User: The target is subunit F of an archaeal A-type ATP synthase: MDKIAVVGEREVLLGFKLAGVSETFECTAEDADGKMNEALSAEGVGILIVSQDLYKSFSPKTLKRVEASTKPVVVSIPGKTGATAQGEQSIAMMVKRAIGIELKG
The starting design is an 87-residue minibinder: SKKLKEIKEKFLFAMYALQALQGDNIERNIERKIKIKEKKKKGSSSEEVEKKVKKAQRLLDKLKDNLKKKLKELLEELEEEEEEESS

The predicted pose of the binder on its target:
Amino acid sequence: MDKIAVVGEREVLLGFKLAGVSETFECTAEDADGKMNEALSAEGVGILIVSQDLYKSFSPKTLKRVEASTKPVVVSIPGKTGATAQGEQSIAMMVKRAIGIELKG
Amino acid sequence: SKKLKEIKEKFLFAMYALQALQGDNIERNIERKIKIKEKKKKGSSSEEVEKKVKKAQRLLDKLKDNLKKKLKELLEELEEEEEEESS
Repeated sequence: MDKIAVVGEREVLLGFKLAGVSETFECTAEDADGKMNEALSAEGVGILIVSQDLYKSFSPKTLKRVEASTKPVVVSIPGKTGATAQGEQSIAMMVKRAIGIELKG
Repeated sequence: SKKLKEIKEKFLFAMYALQALQGDNIERNIERKIKIKEKKKKGSSSEEVEKKVKKAQRLLDKLKDNLKKKLKELLEELEEEEEEESS
């Protein structure tokens, strides 16, 4: 049975955990290489989502493994560096963004 | 308003997760990787490749749906908490 797993920082993982992703690999740049290899070896993972920020922390061997992998298929997502979680984002702006993503059905 | 801040944080990160998954490039990248690797394997049929692509797309669609549901719940909690604090 295939599932989705995520490798990234705590903040990246929070949103995916809220949506029911149970297999997450929290890491920093220091332990990203080890965590990535652990995630690549995890059983039953069909898609592995990785924060793009972490790629600079992977060894050449890990990068080759990532590119060659088809189970899991590894896809990257943008890092959160431009959007700090300590947002003073207004509720009105959050609602407008949610409506733009067709949240109301 | 510590409760309000916590709800805002959850909303923000769920929104980031959904936005990250809605780009065409994630689905195209998955399709590309599956097709490239299956072409290198002998005996892979076009139908088997398409089945694997569809399976991956279904997993992503389900995750997106779960994120949308969670965002709706959080939006309702946020509006409710905001009214309580203004009373």
Where does it sit?

Expert: Its three helices cover a largely hydrophobic surface. Helix 1 lies along target Leu14 to Leu18 and Ile91 to Ile101, helix 2 crosses the target strand around Val73, and helix 3 reaches target Ile4, Phe16, Ala19 and Ile47. All structures and binding outcomes here are computed, with no experimental support.

User: What happens with binder Leu59 to Ala and Lys72 to Ile?

Expert: In helix 3, Leu59 rests against target Asp2, Ile4 and Ile47, while Lys72 grazes target Leu103. Predicted affinity holds level, so the parent stays. Ala59 keeps only target Ile4 and Ile72 brushes target Glu102, suggesting that leucine's full reach is dispensable.

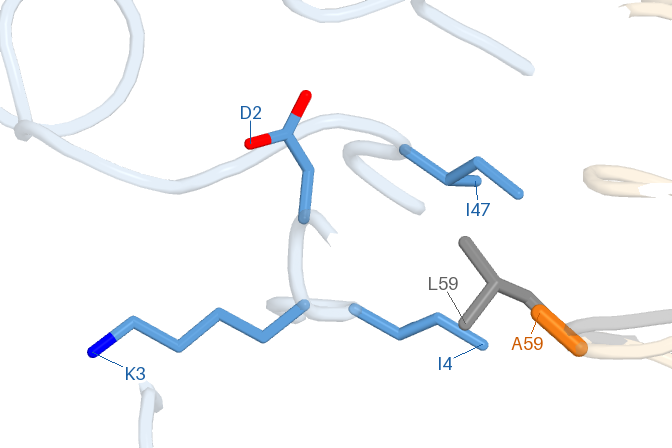
Binder Leu59 (gray) to Ala (orange), with target Asp2, Lys3, Ile4 and Ile47 in blue. Here and below, any dashes link polar atoms that lie close in one sampled model; the discussion ignores those that don't recur across predictions.

User: And Ala56 to Leu?

Expert: This helix 3 alanine hardly reaches target Ile47. The variant is superior by the score and becomes the parent. Leu56 nestles against target Gly46, Ile47 and Val73, probably filling hydrophobic space that a methyl group leaves empty.

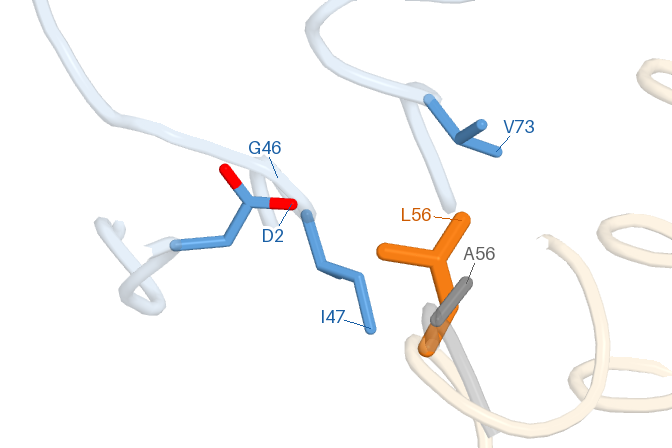
Ala56 to Leu, near target Gly46, Ile47 and Val73.

User: What about Lys33 to Leu with Leu63 to Ala?

Expert: Lys33 in helix 2 hydrogen-bonds to the backbone of target Val66 and Val74; Leu63 in helix 3 sits against target Ile4, Phe16 and Val21. Predicted affinity falls sharply. Both replacements make only glancing contact, so the lost hydrogen bonds, the lost packing or both may be responsible.

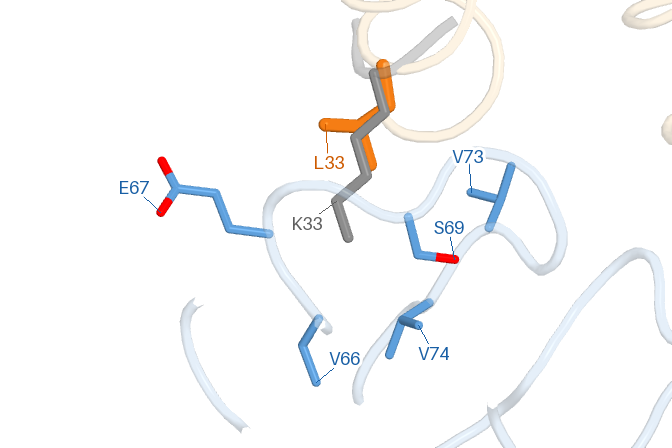
Lys33 to Leu, near target Val66, Val73 and Val74.

User: Lys55 to Arg with Leu63 to Pro?

Expert: Lys55 in helix 3 skims target Asp2, and Leu63 occupies the patch around target Phe16. This variant is far inferior by the score. It has no reliable placement on the target, plausibly because proline disrupts helix 3, though the two mutations are not separated.

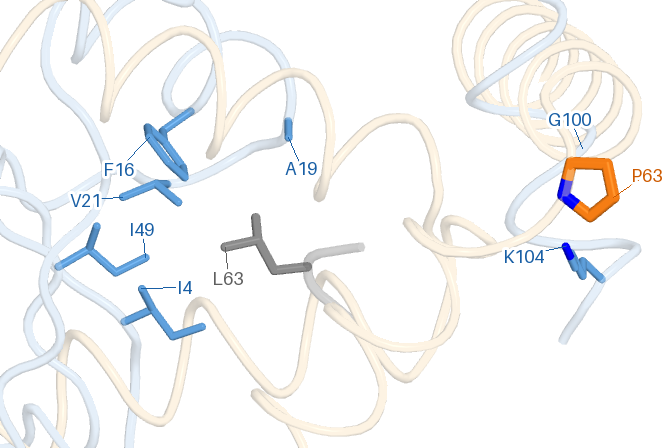
Leu63 to Pro, overlaid on the parent's pose, near target Ile4, Phe16 and Val21.

User: How do Lys10 to Phe and Leu59 to Phe fare?

Expert: Lys10 in helix 1 leans on target Leu18, and Leu59 on target Asp2, Lys3 and Ile4. Predicted affinity falls steeply. The binder's position becomes uncertain, leaving no contacts to interpret; either rigid ring might fit poorly.

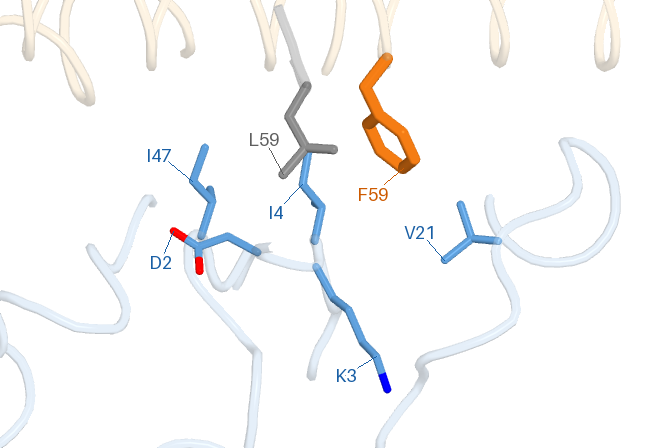
Leu59 to Phe, near target Asp2, Ile4 and Ile47.

User: Leu18 to Asn with Ile34 to Phe?

Expert: The binder's Leu18, in helix 1, grazes target Ala98, while Ile34 in helix 2 meets target Val73. The variant is inferior by the score. Asn18 keeps the faint contact and Phe34 adds target Thr70, so the contacts do not explain the decline. Asparagine's low helix propensity may contribute.

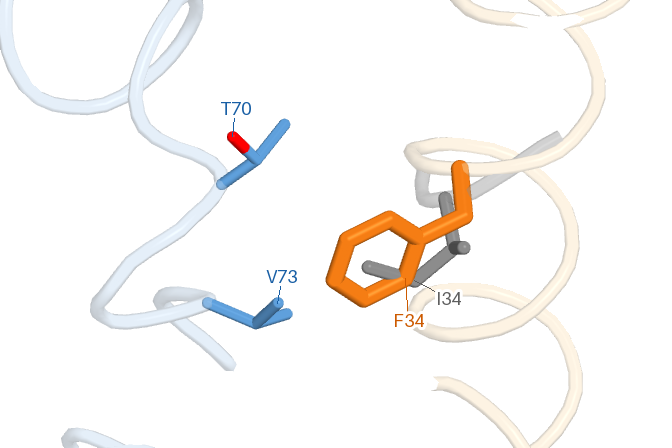
Ile34 to Phe, beside target Thr70 and Val73.

User: What does Phe11 to Leu do?

Expert: This helix 1 ring lies against target Ile91 and Val95. Predicted affinity is about the same. Leu11 retains target Val95, so a smaller hydrophobic side chain appears sufficient.

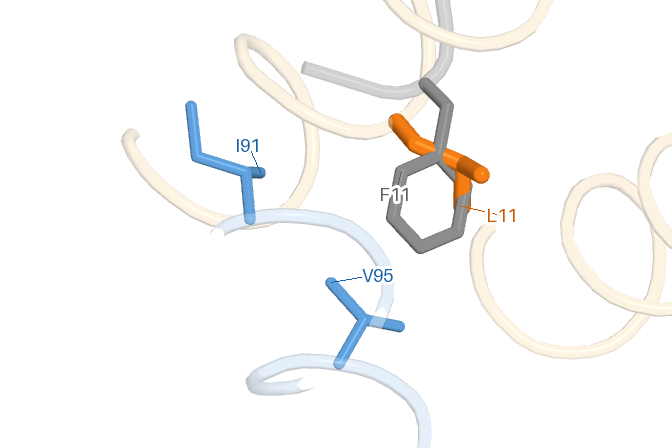
Phe11 to Leu, beside target Ile91 and Val95.

User: And Leu59 to Met?

Expert: Leu59 contacts target Asp2, Lys3 and Ile4. By the score, the variant is comparable to the parent. Met59 keeps those partners and adds target Ile47, its flexible chain apparently fitting without benefit.

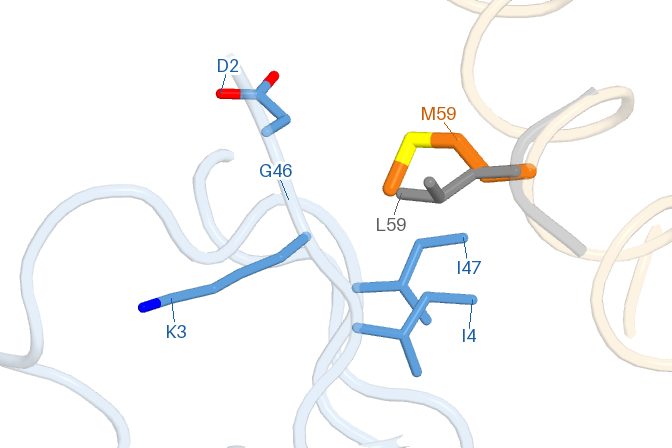
Leu59 to Met, near target Asp2, Lys3, Ile4 and Ile47.

User: Lys68 to Arg?

Expert: Lys68 in helix 3 only brushes target Glu102. Predicted affinity stays level. Arg68 finds no lasting partner, consistent with a peripheral position.

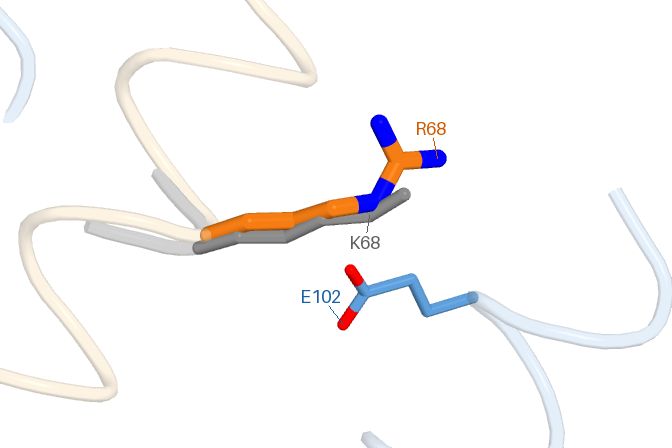
Lys68 to Arg, with target Glu102.

User: What about Leu67 to Tyr with Leu75 to Lys?

Expert: These helix 3 leucines touch target Ala19 and Val95, respectively. The variant is far inferior by the score. Tyr67 hydrogen-bonds to the backbone of target Gly15 and Phe16, but binder Leu63 loses target Phe16, and Lys75 shifts to target Ile101. Crowding by tyrosine or a charge on a hydrophobic surface could outweigh the new bonds.

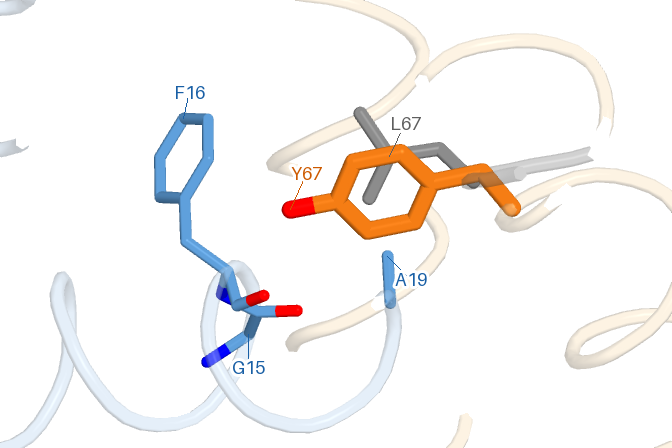
Leu67 to Tyr, near target Gly15, Phe16 and Ala19.

User: Leu12 to Ile with Lys52 to Glu?

Expert: Leu12 in helix 1 rests on target Met94; Lys52 in helix 3 skims target Thr70. Predicted affinity hardly moves. Ile12 preserves its contact and Glu52 has no steady partner, so probably little changes at the interface.

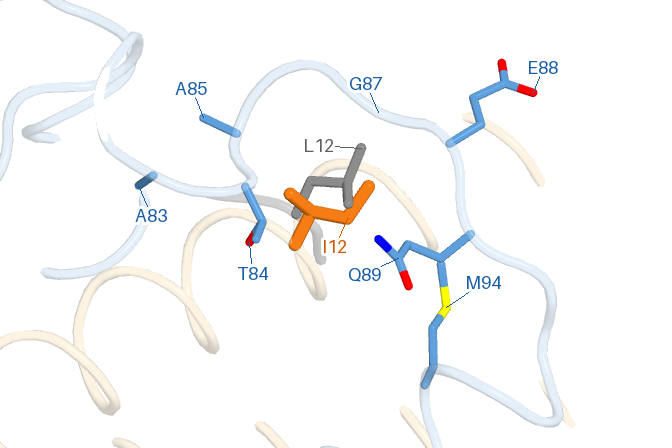
Leu12 to Ile, near target Thr84, Gln89 and Met94.

User: Phe13 to Ala with Ile36 to Arg?

Expert: Phe13 in helix 1 lies on target Glu11 and Leu14, while Ile36 in helix 2 has no stable target contact. Predicted affinity rises, and both mutations join Leu56 in the parent. Ala13 still touches target Leu14, and Arg36 forms a salt bridge with target Glu67. Helix 1 also gains contacts with target Met94, Ala98 and Ile101. The charge pair, a better-seated helix or both could explain the gain.

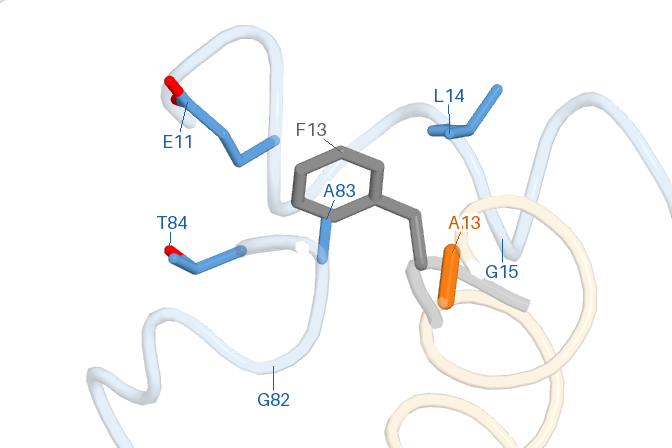
Phe13 to Ala, near target Glu11, Leu14 and Gly15.

User: How about Ala14 to Val with Lys55 to Tyr?

Expert: Ala14 in helix 1 scarcely reaches target Gly15, and Lys55 now forms a salt bridge with target Asp2. The variant is superior by the score and becomes the parent. Val14 presses against target Gly15 and Leu18. Tyr55 covers target Met1 and Asp2, hydrogen-bonding to the latter's backbone and side chain. Together these seem to outweigh losing the salt bridge and binder Asn66's hydrogen bond to target Ala19.

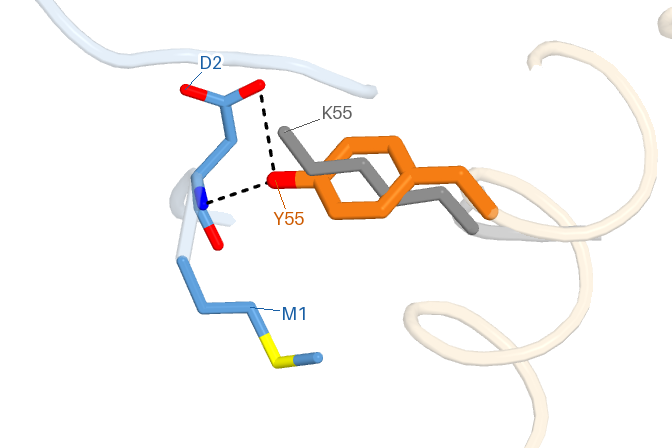
Lys55 to Tyr, beside target Met1 and Asp2.

User: Ala17 to Gln with Gly23 to Glu?

Expert: Ala17 in helix 1 sits against target Gly15 and Phe16; Gly23, in a loop, has no persistent target contact. Predicted affinity is essentially unchanged. Glu23 stays free, and Gln17 hydrogen-bonds to the backbone of target Val12, a gain perhaps offset by binder Leu63 losing target Val21.

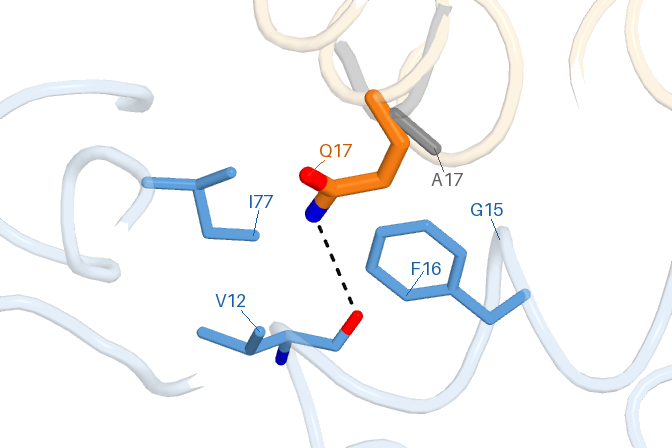
Ala17 to Gln, near target Val12, Gly15 and Phe16.

User: And Lys10 to Glu?

Expert: Lys10 lies across target Leu18. The variant roughly ties with the parent by the score. Glu10 keeps the contact, which suggests that it depends on the side chain's carbons more than its charge.

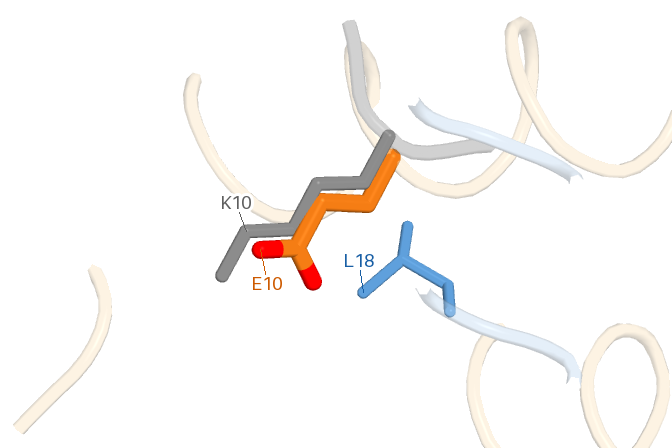
Lys10 to Glu, beside target Leu18.

User: Leu78 to Gln?

Expert: Leu78 in helix 3 meets target Ile91. Predicted affinity holds steady. Gln78 only grazes that residue, and helix 1 trades several contacts, so this leucine seems inessential.

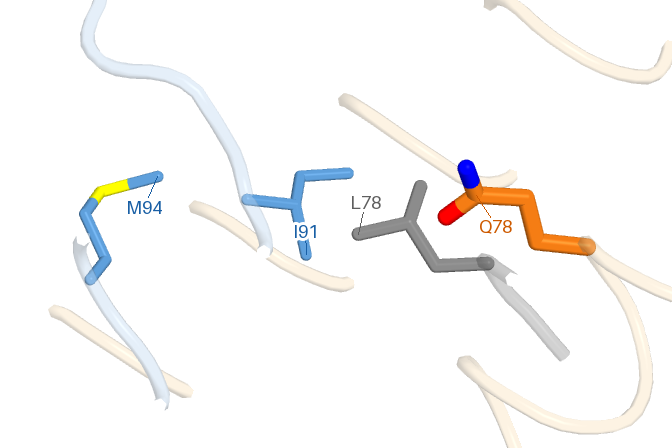
Leu78 to Gln, near target Ile91 and Met94.

User: What does Asn29 to Gln do?

Expert: Asn29 in helix 2 has no consistent target partner. The score is much the same. Gln29 reaches target Val75 and hydrogen-bonds to the backbone of target Ser76, but binder Ile30 loses target Val73 and Val75, possibly cancelling the benefit.

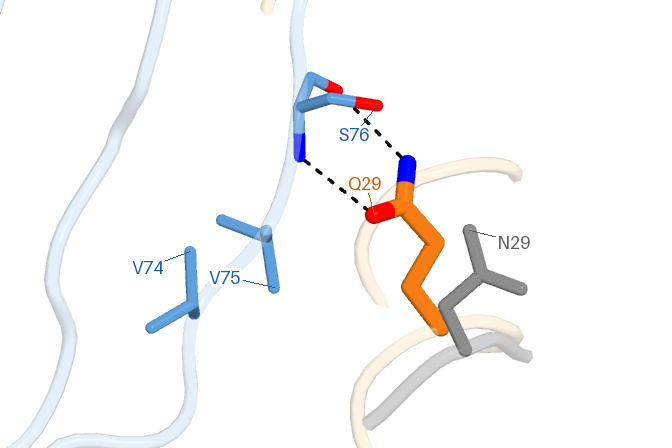
Asn29 to Gln, near target Val74, Val75 and Ser76.

User: Which design is best overall?

Expert: The one carrying Phe13 to Ala, Ala14 to Val, Ile36 to Arg, Lys55 to Tyr and Ala56 to Leu. It is far superior to the start by the score, with a confidently predicted interface.
Its sequence is: SKKLKEIKEKFLAVMYALQALQGDNIERNIERKIKRKEKKKKGSSSEEVEKKVKYLQRLLDKLKDNLKKKLKELLEELEEEEEEESS

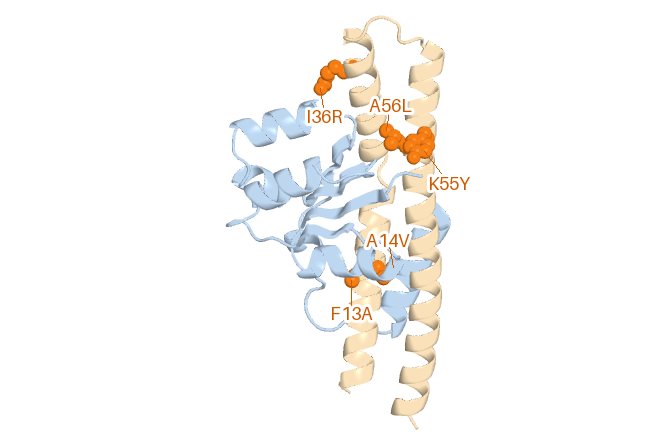
The final complex, with the target pale blue, the binder pale orange and the changed side chains as orange spheres.

User: What does this target want from a binder?

Expert: The predictions favor well-fitted hydrophobic side chains bordered by polar contacts. The clearest case is binder Leu56, against target Gly46, Ile47 and Val73. They also favor two binder pairs whose members are never tested alone: small Ala13 with Arg36, which pairs with target Glu67, and compact Val14 with Tyr55, which covers the target's first two residues.

The modelled interface also appears to rely on binder Lys33 for backbone hydrogen bonds and on Leu63, Leu67 and Leu75 for nonpolar packing, though that evidence likewise comes from double mutations. There is more freedom elsewhere: the binder accepts Glu10, Leu11, Gln78, and Ala or Met at 59.

The predictions argue against the combinations that shrink binder Leu63 or put proline there, place phenylalanine at 10 and 59, pair Tyr67 with Lys75, or pair Asn18 with Phe34. An extra hydrogen bond brings no predicted gain in the variants where nearby hydrophobic packing is lost.